An arginine on a helix of the target, a DUF1810 domain-containing protein, is met by both chains of the starting antibody Fv: the light chain offers it a salt bridge, and the heavy chain a backbone hydrogen bond.

Target sequence: MDDPFDLERFVQAQAGAYDRALAELRAGEKRSHWMWFVFPQVAGLGSSTMAQRYAISGLSEARAYLAHPVLGPRLRACVDAILDIEGRSAHEVFGAPDDLKLRSSLTLFAQASDEPRFTAALARYFGGEEDPRTLARLRDA

Starting antibody: VH: QITLKESGPTLVKPTQTLTLTCTVSGFSLTSNNVHWIRQPPGKALEWLGVILWDGDTKYNAAFMSRLTITKDNSKNQVVLTMNNMDPVDTATYYCARPGPYIGALAYWGQGTLVTVSS VL: DIQMTQSPSSLSASVGDRVTITCKASQDIMIFLAWYQQKPGKAPKLLIYDASNRLTGVPDRFSGSGYGTDFTFTISSLQPEDIATYFCQQDLSDEFTFGQGTKLEIK

That arginine is Arg53. Target residues carry no prefix, while H: and L: mark the antibody's heavy and light chains, numbered sequentially rather than by an antibody scheme. All structures and outcomes here are computed, with no experimental confirmation.

## Design 1: CDR-H2 and CDR-L3

The starting antibody is the current lead. Its H:Trp53 rests against Ser47 and Gln52 and hydrogen-bonds to the Ser47 backbone. L:Asp94 lies against Ser48 and Thr49, hydrogen-bonding to the latter. Does the H:Trp53→Gln/L:Asp94→Gln variant retain, exceed or fall short of the lead's binding?

Prediction: It falls far short. No reliable pose emerges, and the loss cannot be assigned to either change.

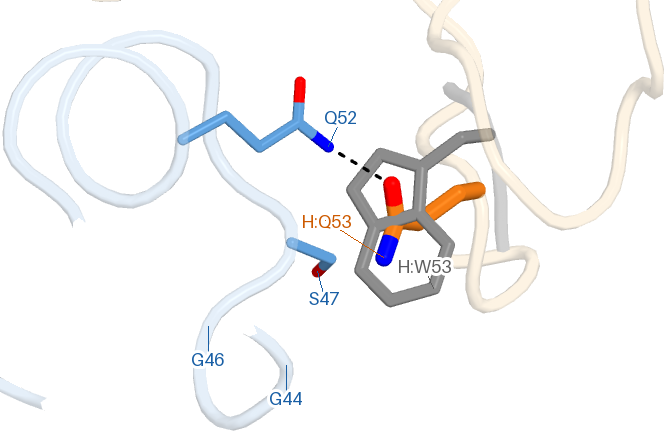
H:Trp53→Gln near Ser47 and Gln52, with the old side chain gray, the new one orange and target residues blue. Only one of the repeated predictions is pictured each time, with dashes for its possible hydrogen bonds; the text counts only contacts that most of the models share.

## Design 2: CDR-H2 and CDR-L3 again

Near H:Trp53, H:Asp56 has no lasting target contact, while L:Asp91 grazes Met50 and Arg53. Suppose H:Trp53→Ile/H:Asp56→Lys/L:Asp91→Asn were present. Would the antibody become a poorer binder?

Prediction: No, a far better one, and it becomes the current lead. Isoleucine still lies against Ser47 and Gln52, without the hydrogen bond. H:Lys56 stays clear, L:Asn91 grazes Met50, and H:Pro98 now meets Thr49. A smaller hydrophobic residue or reduced negative charge may help the loops settle, but these effects cannot be separated.

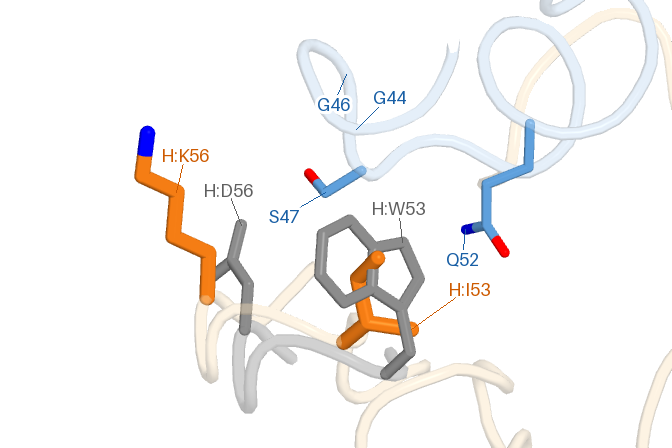
H:Trp53→Ile/H:Asp56→Lys, shown with Ser47 and Gln52.

## Design 3: CDR-H3 and CDR-L3

H:Pro98 touches Thr49, to which L:Asp94 hydrogen-bonds. What happens to binding when the antibody carries H:Pro98→His/L:Asp94→Thr?

Prediction: Binding probably deteriorates sharply, so the lead stands. The pose is uncertain, but histidine may crowd Thr49, and threonine may fail to reproduce aspartate's hydrogen bonds.

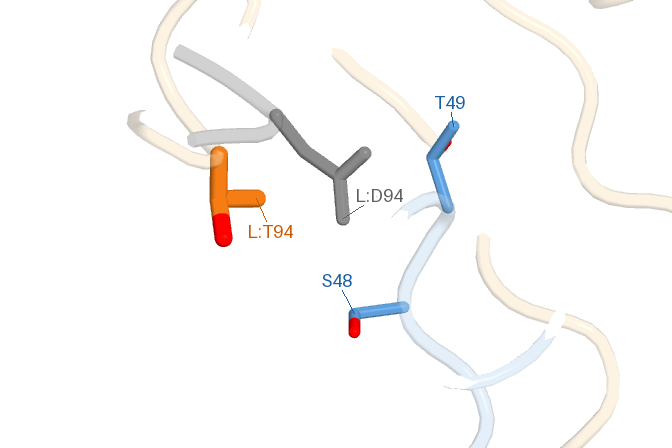
L:Asp94→Thr beside Ser48 and Thr49.

## Design 4: CDR-H1, CDR-L2 and CDR-L3

H:Asn33 hydrogen-bonds to Thr49, Gln52 and the Ser47 backbone, and L:Asn53 to Gln12. L:Leu92 leans on His33 and Trp36. Does H:Asn33→His/L:Asn53→Thr/L:Leu92→Tyr compromise recognition of the target?

Prediction: Yes, severely, and the changes are dropped. The antibody cannot be placed with confidence. Disrupted hydrogen bonds or crowding by the new rings could be responsible.

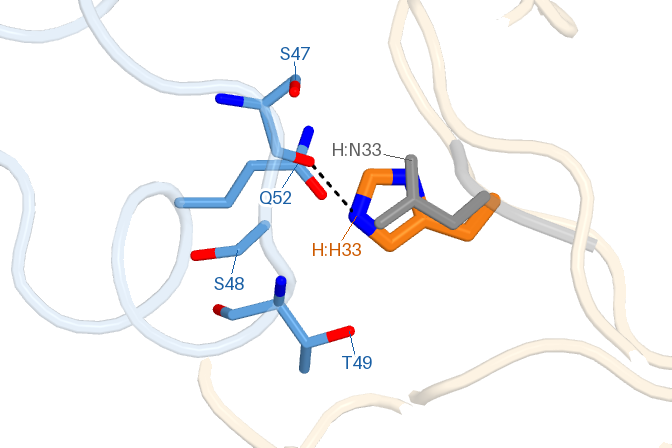
H:Asn33→His among Ser47, Ser48, Thr49 and Gln52.

## Design 5: CDR-H1

H:Asn32 makes no consistent contact with the target. Would the H:Asn32→Tyr variant outcompete the current lead?

Prediction: No, plausibly it would lose, so asparagine stays. Tyrosine does not engage the target either, and the contacts leave the decline unexplained.

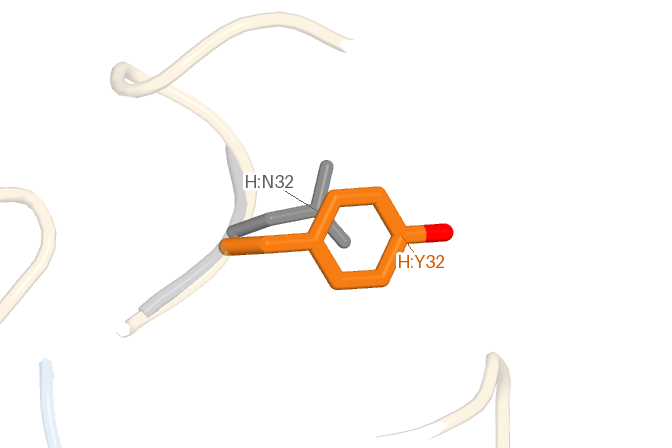
H:Asn32→Tyr, with no target residue close enough to draw.

## Design 6: CDR-H3 and CDR-L1

H:Gly103 brushes Thr49 and Arg53, and L:Met30 lies against His33 and Phe37. Does the H:Gly103→Tyr/L:Met30→Glu variant retain, exceed or fall short of the lead's binding?

Prediction: It falls far short and is set aside. Without a dependable pose, the reasons are tentative: tyrosine may not fit where glycine sits, and a carboxylate may be costly to bury beside aromatic rings.

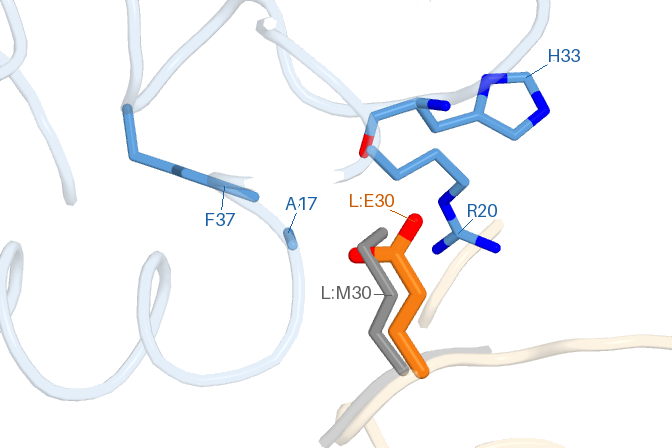
L:Met30→Glu overlaid on the earlier design's pose, with Ala17, Arg20, His33 and Phe37.

## Design 7: A phenylalanine in CDR-L3

L:Phe96 has no persistent target contact. Suppose L:Phe96→Leu were present. Would the antibody become a poorer binder?

Prediction: No, a better one, and it takes the lead. Leucine also stays off the target, so contacts do not explain the gain. An indirect effect on loop packing is possible.

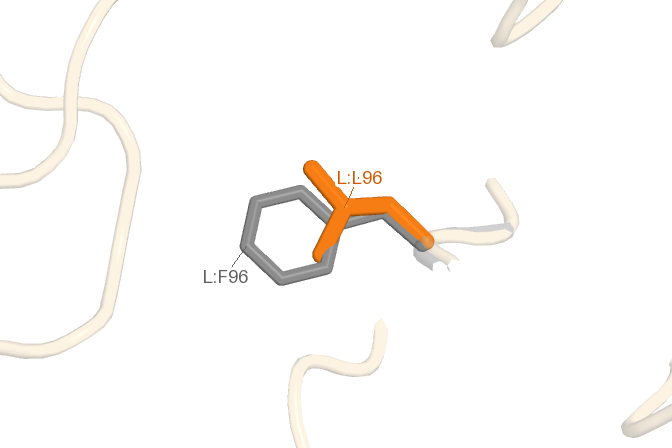
L:Phe96→Leu, with no target residue in drawing range.

## Design 8: A glutamate in CDR-L3

Neighbouring L:Glu95 likewise has no stable hold on the target. What happens to binding with L:Glu95→Ala?

Prediction: Binding probably stays level, and the lead keeps glutamate. Alanine gains no contact, and the charge here appears to matter little.

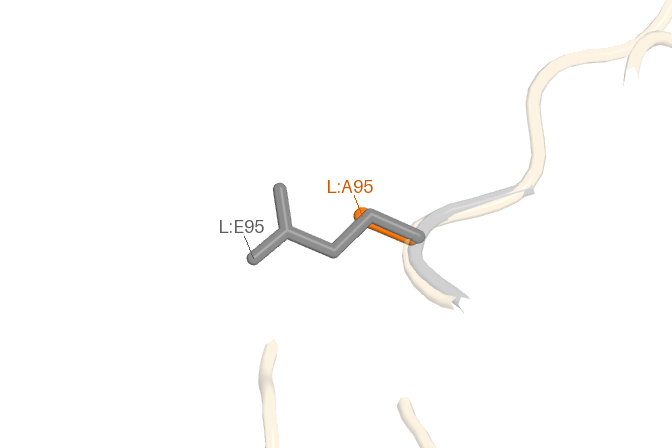
L:Glu95→Ala, with no target residue near enough to show.

## Design 9: A methionine in CDR-L1

L:Met30 sits against the rings of His33 and Phe37. Does L:Met30→Gln compromise recognition?

Prediction: No, recognition improves, and the change is carried forward. Glutamine trades that packing for a hydrogen bond to the His33 backbone. Its neutral amide has roughly methionine's reach and can donate a hydrogen bond, which the earlier glutamate ordinarily cannot. That probably explains the gain.

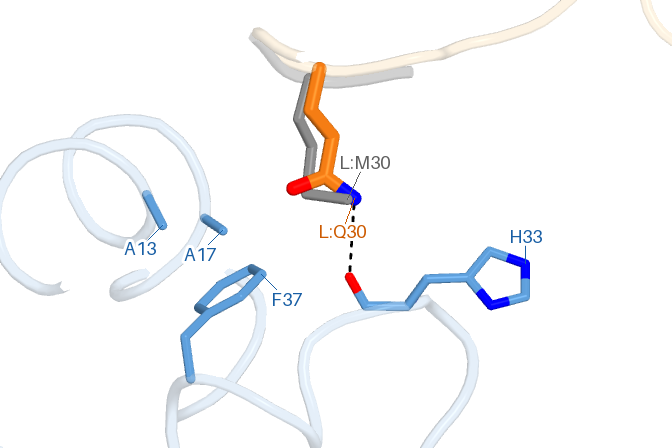
L:Met30→Gln with Ala13, Ala17, His33 and Phe37.

## Design 10: CDR-H2 and CDR-H3

H:Leu52 touches Ser47, H:Pro98 touches Thr49, and the H:Ile102 backbone hydrogen-bonds to Arg53. Would the H:Leu52→Thr/H:Pro98→His/H:Ile102→Trp variant outcompete the current lead?

Prediction: No, plausibly it would lose, leaving the lead unchanged. Threonine and histidine keep their predecessors' partners, and L:Leu92 gains contact with Trp36. However, H:Trp102 only skims Arg53, and H:Asp54 no longer rests on Ser47. The lost bond to Arg53 may contribute, though no change is isolated.

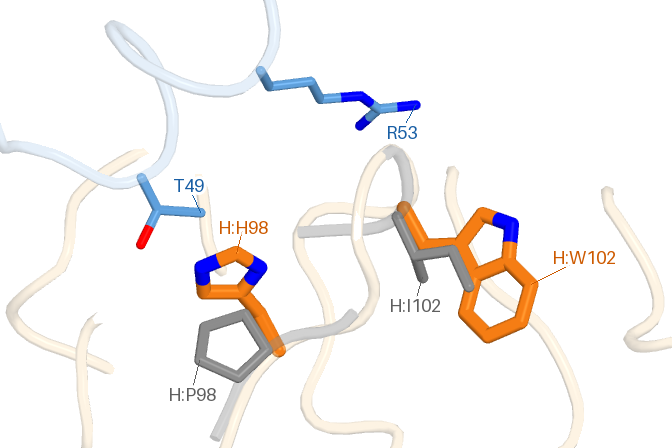
H:Pro98→His/H:Ile102→Trp beside Thr49 and Arg53.

## Design 11: CDR-H2 and CDR-H3 again

H:Leu52 and H:Pro98 still rest on Ser47 and Thr49, respectively. Does the H:Leu52→Tyr/H:Pro98→Val variant retain, exceed or fall short of the lead's binding?

Prediction: It exceeds it and becomes the current lead. The new residues keep the same partners, and H:Tyr101 gains packing against Arg9. Hydrogen bonds from H:Asn33 to Thr49 and H:Asp54 to Ser47 disappear, as does H:Ile53's contact with Gln52. Better packing may outweigh these losses, but neither change earns the credit alone.

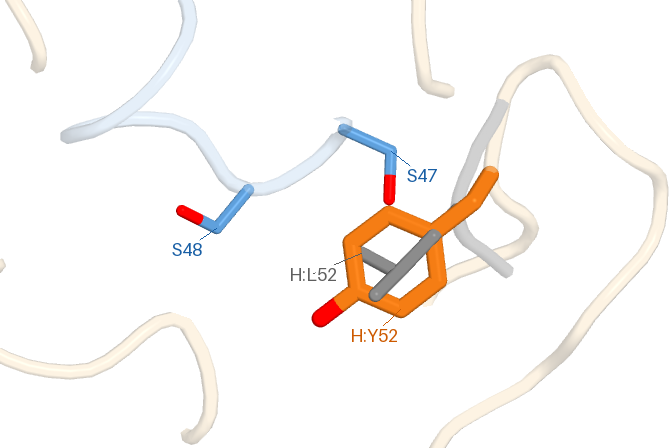
H:Leu52→Tyr beside Ser47 and Ser48.

## Design 12: A tyrosine in CDR-H3

H:Tyr101 lies against Asp6 and Arg9, while its backbone hydrogen-bonds to Arg53. Suppose H:Tyr101→Asp were present. Would the antibody become a poorer binder?

Prediction: Yes, a much poorer one, so tyrosine stays. No trustworthy pose results. Although nearby arginines make an acid look attractive, aspartate removes the ring's broad surface and may repel Asp6.

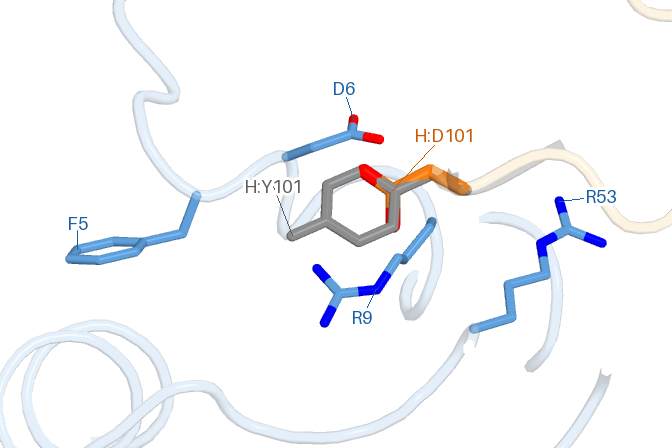
H:Tyr101→Asp overlaid on the earlier design's pose, with Phe5, Asp6, Arg9 and Arg53.

## Design 13: A tyrosine in CDR-H2

H:Tyr52 leans on Ser47. What happens to binding when the antibody carries H:Tyr52→Glu?

Prediction: Binding probably stays level, and the lead is retained. Glutamate keeps the Ser47 contact and adds a hydrogen bond to it, while H:Ile53 regains Gln52. These gains may offset the loss of the ring.

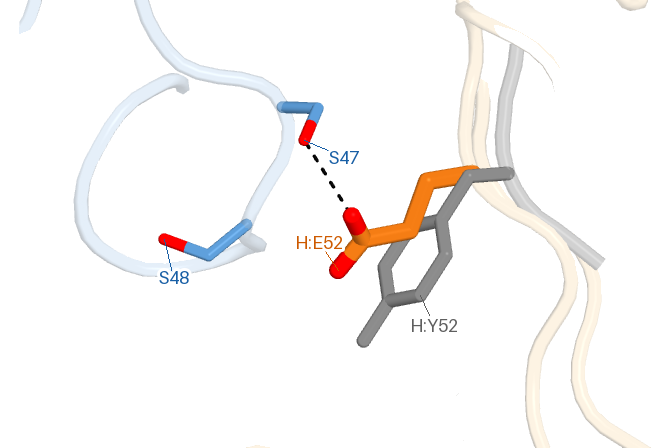
H:Tyr52→Glu beside Ser47 and Ser48.

## Design 14: A glutamine in CDR-L1

L:Gln30 hydrogen-bonds to the His33 backbone. Does L:Gln30→Asp compromise recognition?

Prediction: Yes, recognition is compromised, and glutamine stays. Aspartate loses the bond and only brushes Ala13, Ala17 and Phe37. Elsewhere, L:Leu92 gains His33 and H:Tyr101 loses Arg9. A short, charged side chain probably cannot replace the longer amide.

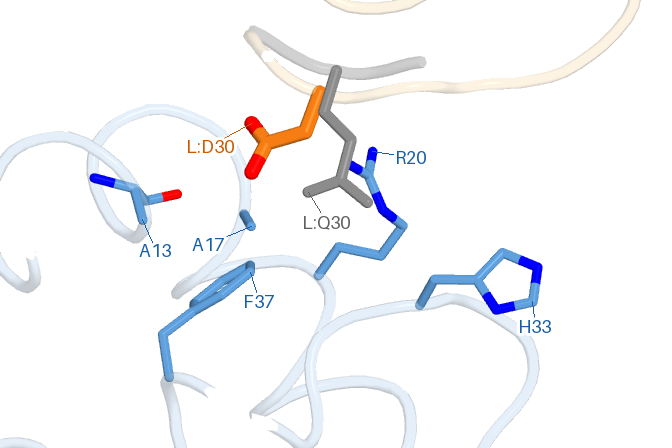
L:Gln30→Asp with Ala13, Ala17, Arg20, His33 and Phe37.

## What the target wants

Design 11 is the best overall, predicted to bind far better than the start. It carries H:Leu52→Tyr/H:Trp53→Ile/H:Asp56→Lys/H:Pro98→Val and L:Met30→Gln/L:Asp91→Asn/L:Phe96→Leu.

Final antibody: VH: QITLKESGPTLVKPTQTLTLTCTVSGFSLTSNNVHWIRQPPGKALEWLGVIYIDGKTKYNAAFMSRLTITKDNSKNQVVLTMNNMDPVDTATYYCARVGPYIGALAYWGQGTLVTVSS VL: DIQMTQSPSSLSASVGDRVTITCKASQDIQIFLAWYQQKPGKAPKLLIYDASNRLTGVPDRFSGSGYGTDFTFTISSLQPEDIATYFCQQNLSDELTFGQGTKLEIK

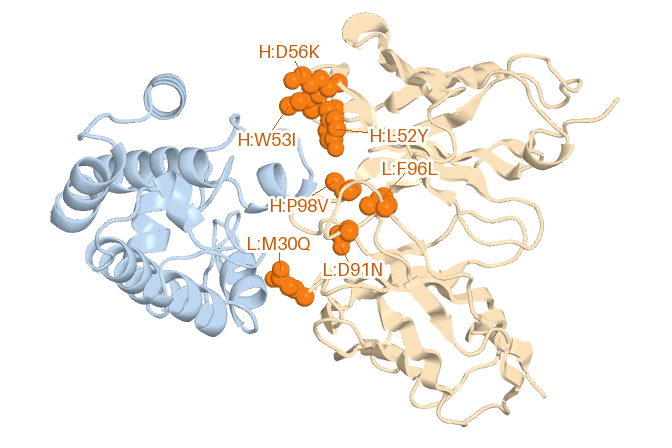
The final complex, with the target pale blue, the antibody pale orange and side chains that differ from the start as orange spheres.

The predictions favor holding Arg53 between the L:Asp50 carboxylate and the backbone of H:Tyr101 and H:Ile102, with the H:Tyr101 ring against Asp6 and Arg9. Along Ser47 to Thr49, they favor designs with compact hydrophobic residues, H:Ile53 and H:Val98, beside the hydrogen-bonding H:Asn33 and L:Asp94, although these positions change only in combinations. H:52 accepts tyrosine or glutamate about equally.

At the His33 backbone, the favored partner is the neutral amide of L:Gln30. Nearby, L:Phe32 covers Phe37, Met50 and Tyr54, and L:Leu92 meets Trp36. L:Asp28 pairs with Arg20, L:Asn53 bonds to Gln12, and framework L:Tyr67 to the Gly16 backbone; none of these supporting residues is tested alone.

The predictions disfavor aspartate at H:101 or L:30 and tyrosine at H:32. Less certainly, because other changes accompany them, they also argue against replacing L:Asp94 or placing aromatic rings at H:98, H:102 or H:103.